# Editing a nanobody against a mussel fatty-acid binding protein

This site posed a problem of mixed chemistry. Its strands displayed a methionine and a leucine among several threonines, bordered by an acidic loop and another loop rich in polar groups. Covering such a surface buries nonpolar carbon, but it also strips water from groups that then need new hydrogen-bond partners.

The target was a cytosolic fatty-acid binding protein domain-containing protein from Mytilus. All structures and binding outcomes here were predicted by computation, and none was measured.

Target sequence: MSSDEMKEKFEGKWKVYKSENLDEILKALEIGFPLRKIAAQFSPVHTITIDGRKINLIIEAGPKKKEEDFLLDAEVDKKTEDGRDGKCMTTYTDGVWTTLTTPNDTTKSAITVTRVIQGGDLVMTISRGDVTGKRIFKRT

Starting nanobody: QVQLVESGGGLVQPGRSLRLSCAASGYTGPIVRMAWYRQAPGKQRELVASIFGGGIIRYADSVKGRFTISRDNGKNTVYLQMNSLKPEDTAVYYCNVNGNSYWGQGTQVTVSS

Co-folded model of the target and the binder:
Amino acid sequence: MSSDEMKEKFEGKWKVYKSENLDEILKALEIGFPLRKIAAQFSPVHTITIDGRKINLIIEAGPKKKEEDFLLDAEVDKKTEDGRDGKCMTTYTDGVWTTLTTPNDTTKSAITVTRVIQGGDLVMTISRGDVTGKRIFKRT
Amino acid sequence: QVQLVESGGGLVQPGRSLRLSCAASGYTGPIVRMAWYRQAPGKQRELVASIFGGGIIRYADSVKGRFTISRDNGKNTVYLQMNSLKPEDTAVYYCNVNGNSYWGQGTQVTVSS
């Protein structure tokens, strides 16, 4: 039921057209300058494929391509962007797709990403500690 | 900003029960996970139990069947019911919201005969 709704709403290709507080959130994610430059210079395309509880995400920005897998309602091992070990939980509740990545190191704050469809656009909000950034996508 | 206040700890004999509570304030976004951790002297802080917004609950193997995590849906409060306490449960207990690196003072639980 919830995965069918999620597939209907989120599956497909999405291109970013607006970003808010991007550089600050990328710094908070401890993403290095080369990747931050690419993220600012290019308009990423997110390709989302949903099969049951499994979500595949392909991110393409200029010369870079990244692939991620998510499993709905299960906590899985995941490395953060800085290479540290953590756990990721993915949920879908009341139209909101949420991932929470919790580093195993309890001195580091978790990363929360929410994705929601608003007015036909995909609105992605990324938070770590007190820092929040946003990217807004059109379906392509 | 974020404030976490743990309470309910104490000194008890083995086999007894305690109920911990934690009030969280200063959050402006959604609370997607609430959890209890504990830290014994000389050891790293370890996860005891977690509860997610969708109702999914996880327990450390060492506390399964003895501890129950719950939250008040109308309040930012998480509870830990600790039954059949053992000396090895002795630790400072901390609550956590969304995996943040901000920690409260904790509440001491001591299980000793």
């Amino acid at each position: 039921m919830s995965s069918d709704e999620m597939k209907e709403k989120f599956e497909g290709k999405w291109k970013v057209y607006k970003s808010e507080n991007l550089d600050e959130i990328l710094k908070a994610l401890e993403i290095g300058f080369p990747l931050r430059k690419i993220a600012a210079q290019f308009s990423p395309v997110h390709t989302i494929t949903i099969d049951g509880r499994k979500i595949n995400l392909i991110i393409e920005a200029g010369p870079k391509k990244k692939e991620e897998d998510f499993l709905l309602d299960a906590e899985v091992d995941k490395k953060t962007e800085d290479g540290r070990d953590g756990k990721c939980m993915t949920t879908y509740t009341d139209g909101v797709w949420t991932t929470l990545t919790t580093p195993n190191d309890t001195t580091k704050s978790a990363i929360t990403v929410t994705r929601v469809i608003q007015g036909g656009d995909l609105v992605m909000t990324i938070s770590r500690g007190d820092v929040t950034g946003k990217r807004i996508f059109k379906r392509t | 900003q974020v404030q976490l206040v743990e309470s309910g700890g104490g000194l008890v004999q083995p086999g007894r029960s305690l109920r911990l509570s934690c009030a969280a304030s200063g959050y402006t976004g959604p609370i997607v996970r609430m959890a209890w951790y504990r830290q014994a002297p000389g050891k790293q802080r370890e996860l005891v139990a977690s509860i997610f917004g969708g109702g999914i609950i996880r327990y450390a193997d060492s506390v399964k069947g003895r501890f129950t995590i719950s939250r008040d849906n109308g309040k930012n409060t998480v509870y830990l019911q600790m039954n059949s306490l053992k000396p090895e449960d002795t630790a400072v207990y901390y609550c956590n919201v969304n995996g943040n690196s901000y920690w409260g003072q904790g509440t001491q639980v001591t299980v000793s005969s």

Residues are numbered sequentially along each chain, without an antibody numbering scheme.

At the start, the binder's Val32 and Arg33, in CDR1, lay against target Leu100. In CDR2, Phe52 and Ile56 covered target Met89, while binder Arg58 formed a salt bridge with target Glu75. In CDR3, Gly99 and Ser101 hydrogen-bonded to target Ala110 and Ser109, respectively. Framework residues Tyr37 and Trp103 met target Thr106.

## Round 1: phenylalanine 52 to tyrosine, asparagine 98 to glutamine

When phenylalanine 52 to tyrosine and asparagine 98 to glutamine were introduced, the predicted verdict for binding was improvement. Binder Tyr52 kept the ring contact with target Met89 and added packing and a hydrogen bond to target Glu75, whose carboxylate is a natural partner for a hydroxyl. Binder Gln98 settled against target Leu100, which asparagine had only grazed. The pose also shifted, and neither edit could be credited alone. Both were carried forward.

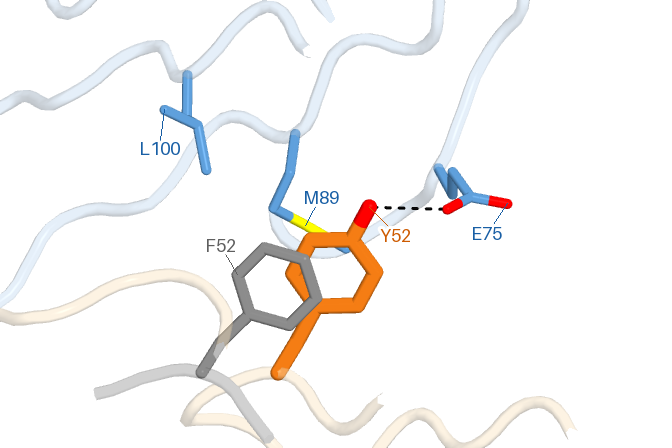
Phenylalanine 52 (gray) to tyrosine (orange), with target Glu75, Met89 and Leu100 in blue. Each close-up shows one of several predicted models, with close polar atoms joined by dashes; the discussion ignores those that don't recur across predictions.

## Round 2: tyrosine 27 to histidine, glycine 99 to valine

With tyrosine 27 to histidine and glycine 99 to valine, predicted engagement with the target faded sharply. Binder Tyr27 had only brushed target Thr112, while binder Gly99 had shared a backbone hydrogen bond with target Ala110. The variant could not be placed reliably, so no new contacts explained the loss. Valine's branching near the backbone may have fitted poorly.

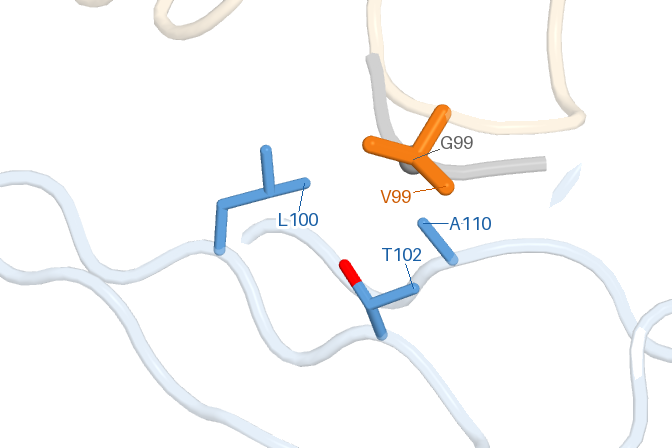
Glycine 99 to valine, with target Leu100, Thr102 and Ala110.

## Round 3: arginine 58 to lysine

Computed affinity following arginine 58 to lysine turned out essentially unchanged. Lysine preserved the salt bridge to target Glu75 and also rested against that residue, suggesting that either positive side chain could serve. The best design so far kept arginine.

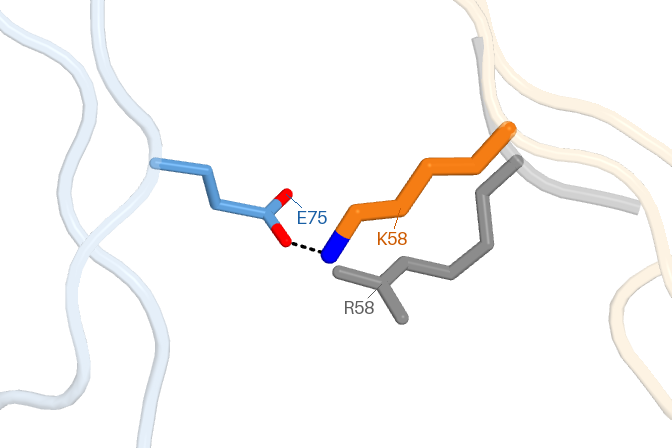
Arginine 58 to lysine, with target Glu75.

## Round 4: tyrosine 52 to phenylalanine, asparagine 100 to threonine

Tyrosine 52 to phenylalanine with asparagine 100 to threonine was predicted to be strongly unfavorable. Binder Phe52 retained its packing but lacked the hydroxyl that had bonded to target Glu75. Binder Asn100 had hydrogen-bonded to the backbone of target Pro103 and Lys108, whereas threonine merely skimmed target Ser109. Losing polar links in two places plausibly explained the drop.

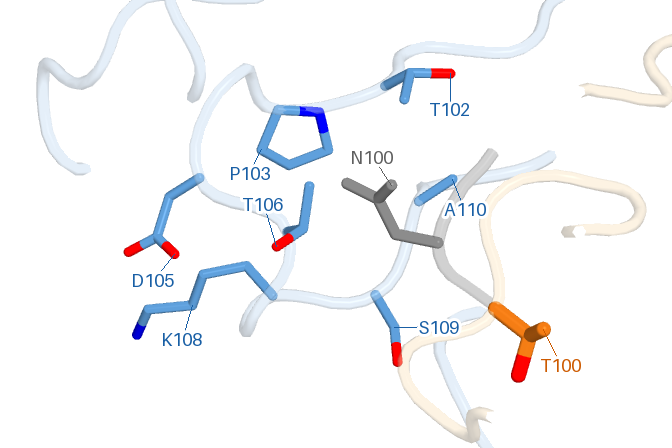
Asparagine 100 to threonine, with target Pro103, Thr106, Lys108 and Ser109.

## Round 5: tyrosine 52 to threonine, isoleucine 56 to phenylalanine

When tyrosine 52 to threonine and isoleucine 56 to phenylalanine were introduced, the computed verdict was severe impairment. No dependable arrangement of the complex emerged. Threonine was probably too short to span target Glu75 and Met89 as tyrosine had. A ring at binder position 56 may also have crowded target Asp73, Ala74 and Met89, which isoleucine had touched lightly.

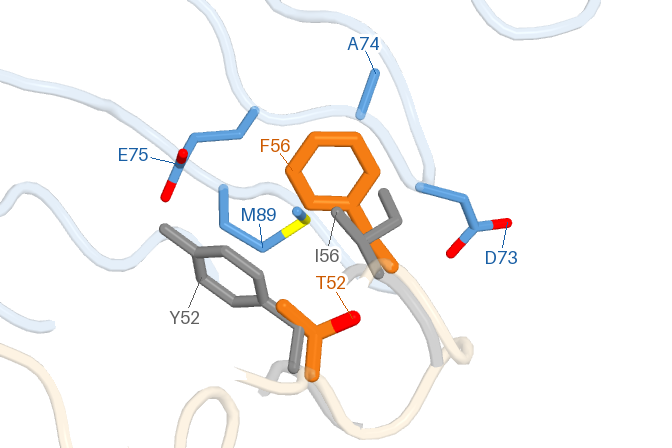
Tyrosine 52 to threonine and isoleucine 56 to phenylalanine, with target Asp73, Ala74, Glu75 and Met89.

## Round 6: asparagine 100 to phenylalanine

The asparagine 100 to phenylalanine variant's modelled engagement faded. The ring lay against target Thr102, Asp105 and Thr106, but the hydrogen bonds to the backbone of target Pro103 and Lys108 disappeared. Binder Tyr37 also lost contact with target Thr106. Nonpolar bulk apparently made a poor substitute for the amide beside this polar loop.

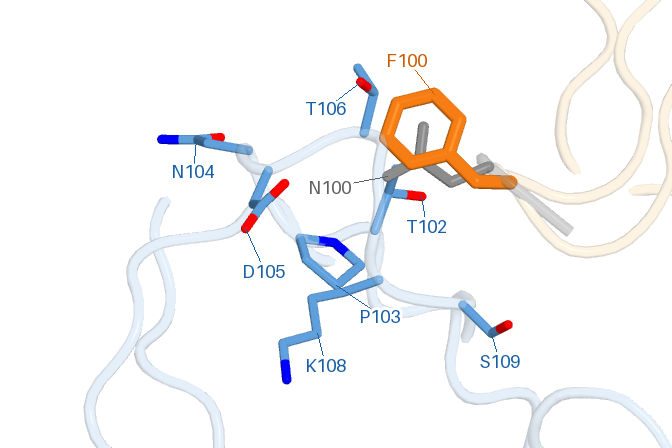
Asparagine 100 to phenylalanine, with target Thr102, Pro103, Asp105, Thr106 and Lys108.

## Round 7: proline 30 to arginine, tyrosine 52 to phenylalanine

Predicted affinity following proline 30 to arginine and tyrosine 52 to phenylalanine turned out lower. Where proline had made no consistent contact, binder Arg30 reached target Thr93 and formed a salt bridge with target Asp94. Binder Phe52 again lacked the hydrogen bond to target Glu75. The new charge pair may not have repaid that loss, or removing the rigid proline may have carried its own cost.

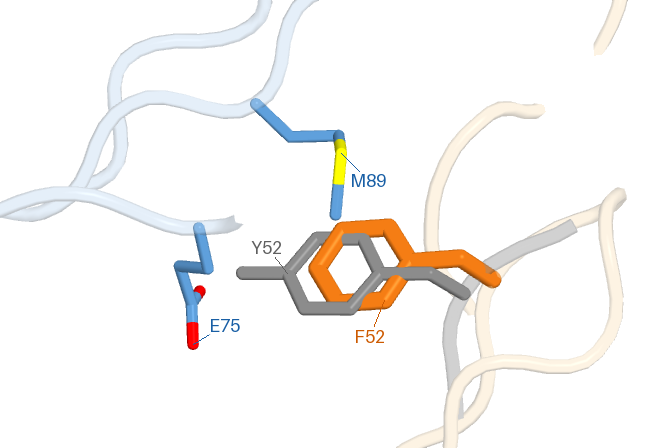
Tyrosine 52 to phenylalanine, with target Glu75 and Met89.

## Round 8: glycine 99 to serine, asparagine 100 to arginine

Glycine 99 to serine with asparagine 100 to arginine was unfavorable for modelled binding. Binder Ser99 kept the backbone bond to target Ala110. Binder Arg100 preserved asparagine's bonds to the target backbone at Pro103 and Lys108 and added one at Asp105. These contacts did not account for the decline.

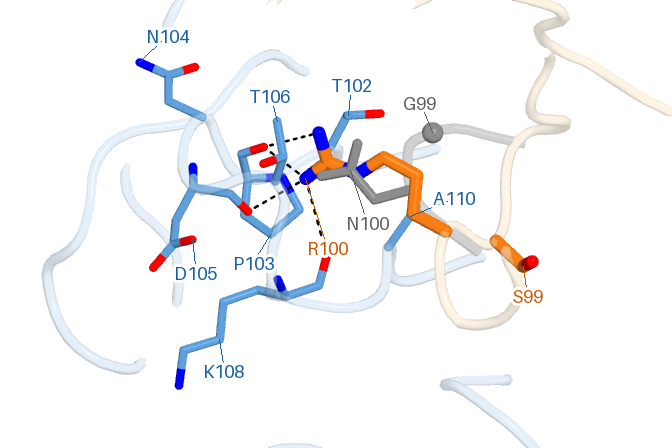
Glycine 99 to serine and asparagine 100 to arginine, with target Pro103, Asp105, Lys108 and Ala110.

## Round 9: valine 32 to tyrosine, glutamine 98 to asparagine

When valine 32 to tyrosine and glutamine 98 to asparagine were introduced, the predicted verdict was improved binding. Binder Val32 had touched target Met89, Thr98 and Leu100. Tyrosine instead lay across target Thr98 and Thr112, whose methyl groups can pack well against a ring. Binder Asn98 only grazed target Leu100 and Ala110.

The pose shifted, bringing binder Arg45 onto target Thr106 and binder Ile56 onto target Met89, while binder Asn100 lost its hydrogen bonds to the target loop. The gain could not be assigned to either edit, and both entered the best design so far.

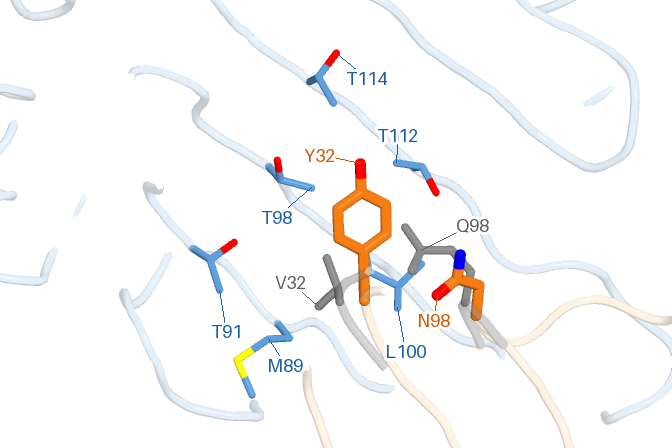
Valine 32 to tyrosine and glutamine 98 to asparagine, with target Met89, Thr98, Leu100 and Thr112.

## Round 10: tyrosine 52 to tryptophan, isoleucine 56 to glutamine

With tyrosine 52 to tryptophan and isoleucine 56 to glutamine, expected engagement fell steeply. The binder's placement became uncertain, so any explanation was tentative. Tryptophan was bulkier and lacked the hydroxyl that had met target Glu75, while glutamine put a polar amide where isoleucine had rested on target Asp73 and Met89.

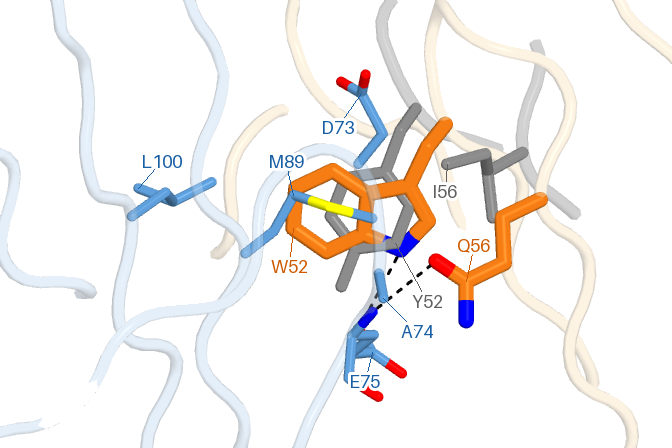
Tyrosine 52 to tryptophan and isoleucine 56 to glutamine, with target Asp73, Glu75 and Met89.

## Round 11: tyrosine 52 to proline, asparagine 98 to lysine

Computed affinity following tyrosine 52 to proline and asparagine 98 to lysine turned out far lower. There was no trustworthy complex to inspect. Proline removed the side chain that had spanned target Glu75 and Met89 and may have distorted CDR2. Lysine introduced a charge near the nonpolar target Leu100, another possible cost.

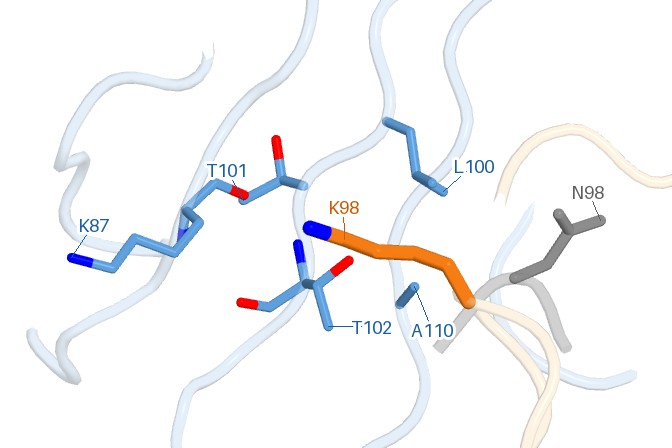
Asparagine 98 to lysine, overlaid on the earlier design's pose, with target Lys87, Leu100, Thr102 and Ala110.

## Round 12: arginine 33 to threonine, serine 101 to glutamine

Arginine 33 to threonine with serine 101 to glutamine was predicted to be highly unfavorable. Binder Thr33 still touched target Leu100 but no longer reached target Thr102. Binder Gln101 traded serine's hydrogen bonds with target Ser109 for bonds to the backbone of target Thr106 and Lys108. Binder Arg45 and Trp103 both lost their packing against target Thr106, suggesting that the new contacts came at the expense of the surrounding fit.

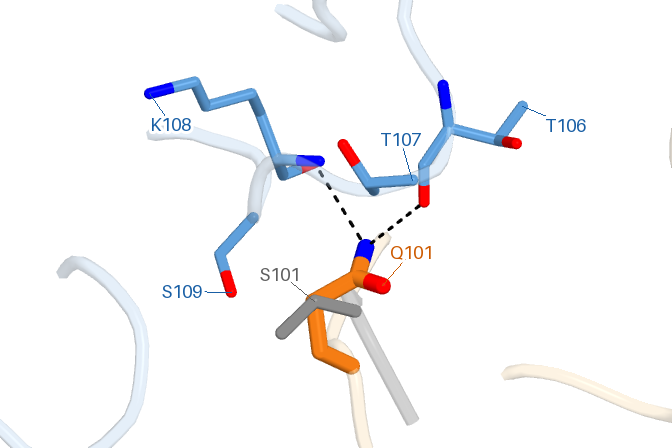
Serine 101 to glutamine, with target Thr106, Thr107, Lys108 and Ser109.

## Round 13: arginine 33 to tyrosine, tyrosine 52 to phenylalanine

When arginine 33 to tyrosine and tyrosine 52 to phenylalanine were introduced, the modelled verdict was greatly impaired binding. Binder Tyr33 kept contact with target Leu100 but lost target Thr102. Binder Phe52 sat on target Met89 and Leu100 without engaging target Glu75. Covering the hydrophobic patch apparently could not compensate for losing its polar neighbors.

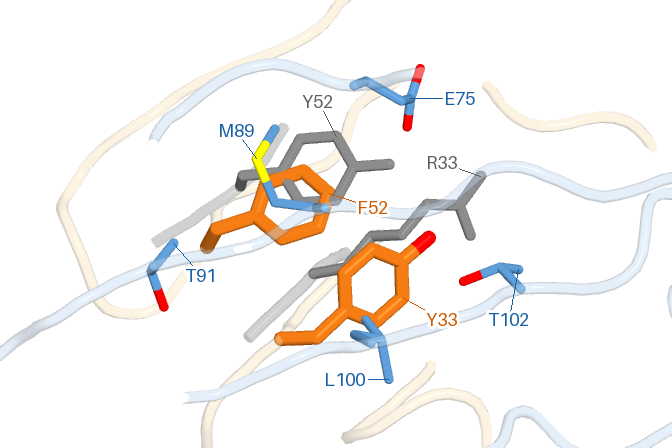
Arginine 33 to tyrosine and tyrosine 52 to phenylalanine, with target Glu75, Met89, Leu100 and Thr102.

## Round 14: tyrosine 52 to leucine

The tyrosine 52 to leucine variant's predicted engagement faded drastically, and it found no convincing position on the target. Because this edit came alone, the loss could be traced to binder position 52. Leucine was hydrophobic but offered neither a flat ring for target Met89 nor a hydroxyl for target Glu75, a combination that probably anchored CDR2.

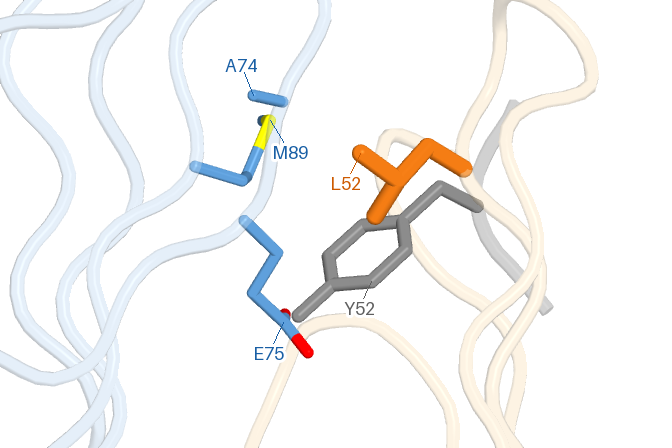
Tyrosine 52 to leucine, with target Ala74, Glu75 and Met89.

## Round 15: tyrosine 52 to serine, serine 101 to alanine

Expected affinity following tyrosine 52 to serine and serine 101 to alanine turned out much lower. Binder Ser52 touched target Met89 but made no bond to target Glu75, presumably because its hydroxyl could not reach. Binder Ala101 stayed against target Ser109 without the earlier hydrogen bonds. New salt bridges, from binder Arg33 to target Glu75 and binder Arg58 to target Asp77, did not rescue the variant.

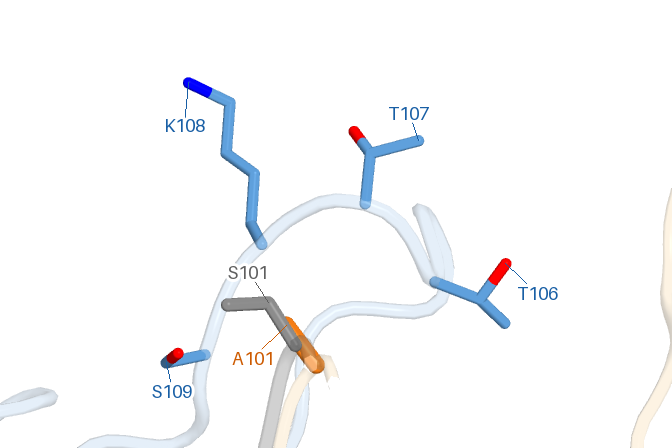
Serine 101 to alanine, with target Thr106, Thr107, Lys108 and Ser109.

## Round 16: glycine 99 to glutamine

Glycine 99 to glutamine was favorable for predicted binding. Binder Gln99 retained the backbone bond to target Ala110, leaned on target Thr102, and hydrogen-bonded to the backbone of target Pro103, Asp105 and Lys108. Binder Arg45 gained hydrogen bonds to target Thr106, although binder Ser101 lost its bonds to target Ser109. Glutamine probably had the reach to carry a polar group into the loop, which the shorter valine and serine lacked. The edit was kept.

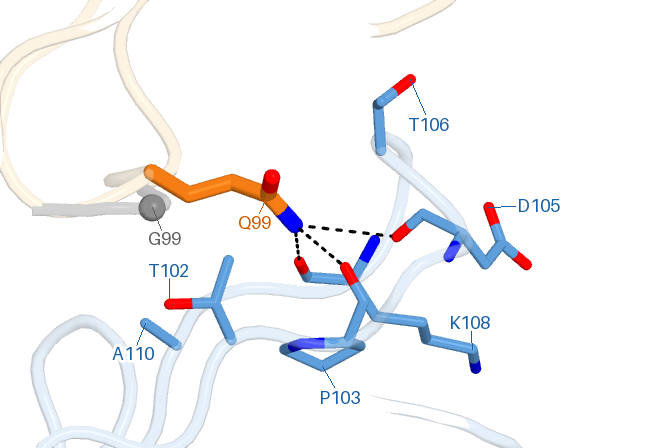
Glycine 99 to glutamine, with target Thr102, Pro103, Asp105, Lys108 and Ala110.

## The resulting design

The best design overall carried valine 32 to tyrosine, phenylalanine 52 to tyrosine and glycine 99 to glutamine. It was predicted to bind far better than the start, with a confidently modelled interface.

Final nanobody: QVQLVESGGGLVQPGRSLRLSCAASGYTGPIYRMAWYRQAPGKQRELVASIYGGGIIRYADSVKGRFTISRDNGKNTVYLQMNSLKPEDTAVYYCNVNQNSYWGQGTQVTVSS

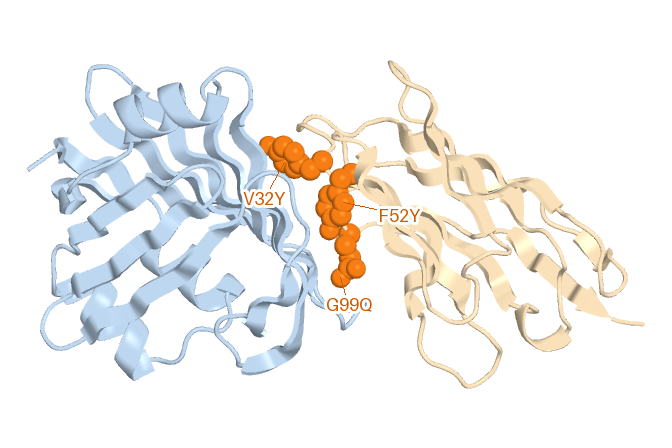
The final complex, with the target pale blue, the binder pale orange and the side chains that differ from the start as orange spheres.

## What this target wanted from a binder

The predictions favored side chains that combined packing with well-placed polar groups. The clearest cases were binder Tyr52, spanning target Met89 and Glu75, and binder Gln99, bonding to the target loop's backbone. A positive side chain at binder position 58, either arginine or lysine, suited target Glu75.

Support for other positions came only from paired edits. The favored design placed an aromatic ring at binder position 32 and a long arginine at 33 over the target's strands, a nonpolar isoleucine at 56 against target Met89, and a small serine at binder position 101.

The predictions disfavored every variant that replaced binder Tyr52, as well as phenylalanine in place of binder Asn100. They also argued against adding salt bridges or hydrogen bonds at the expense of the existing fit.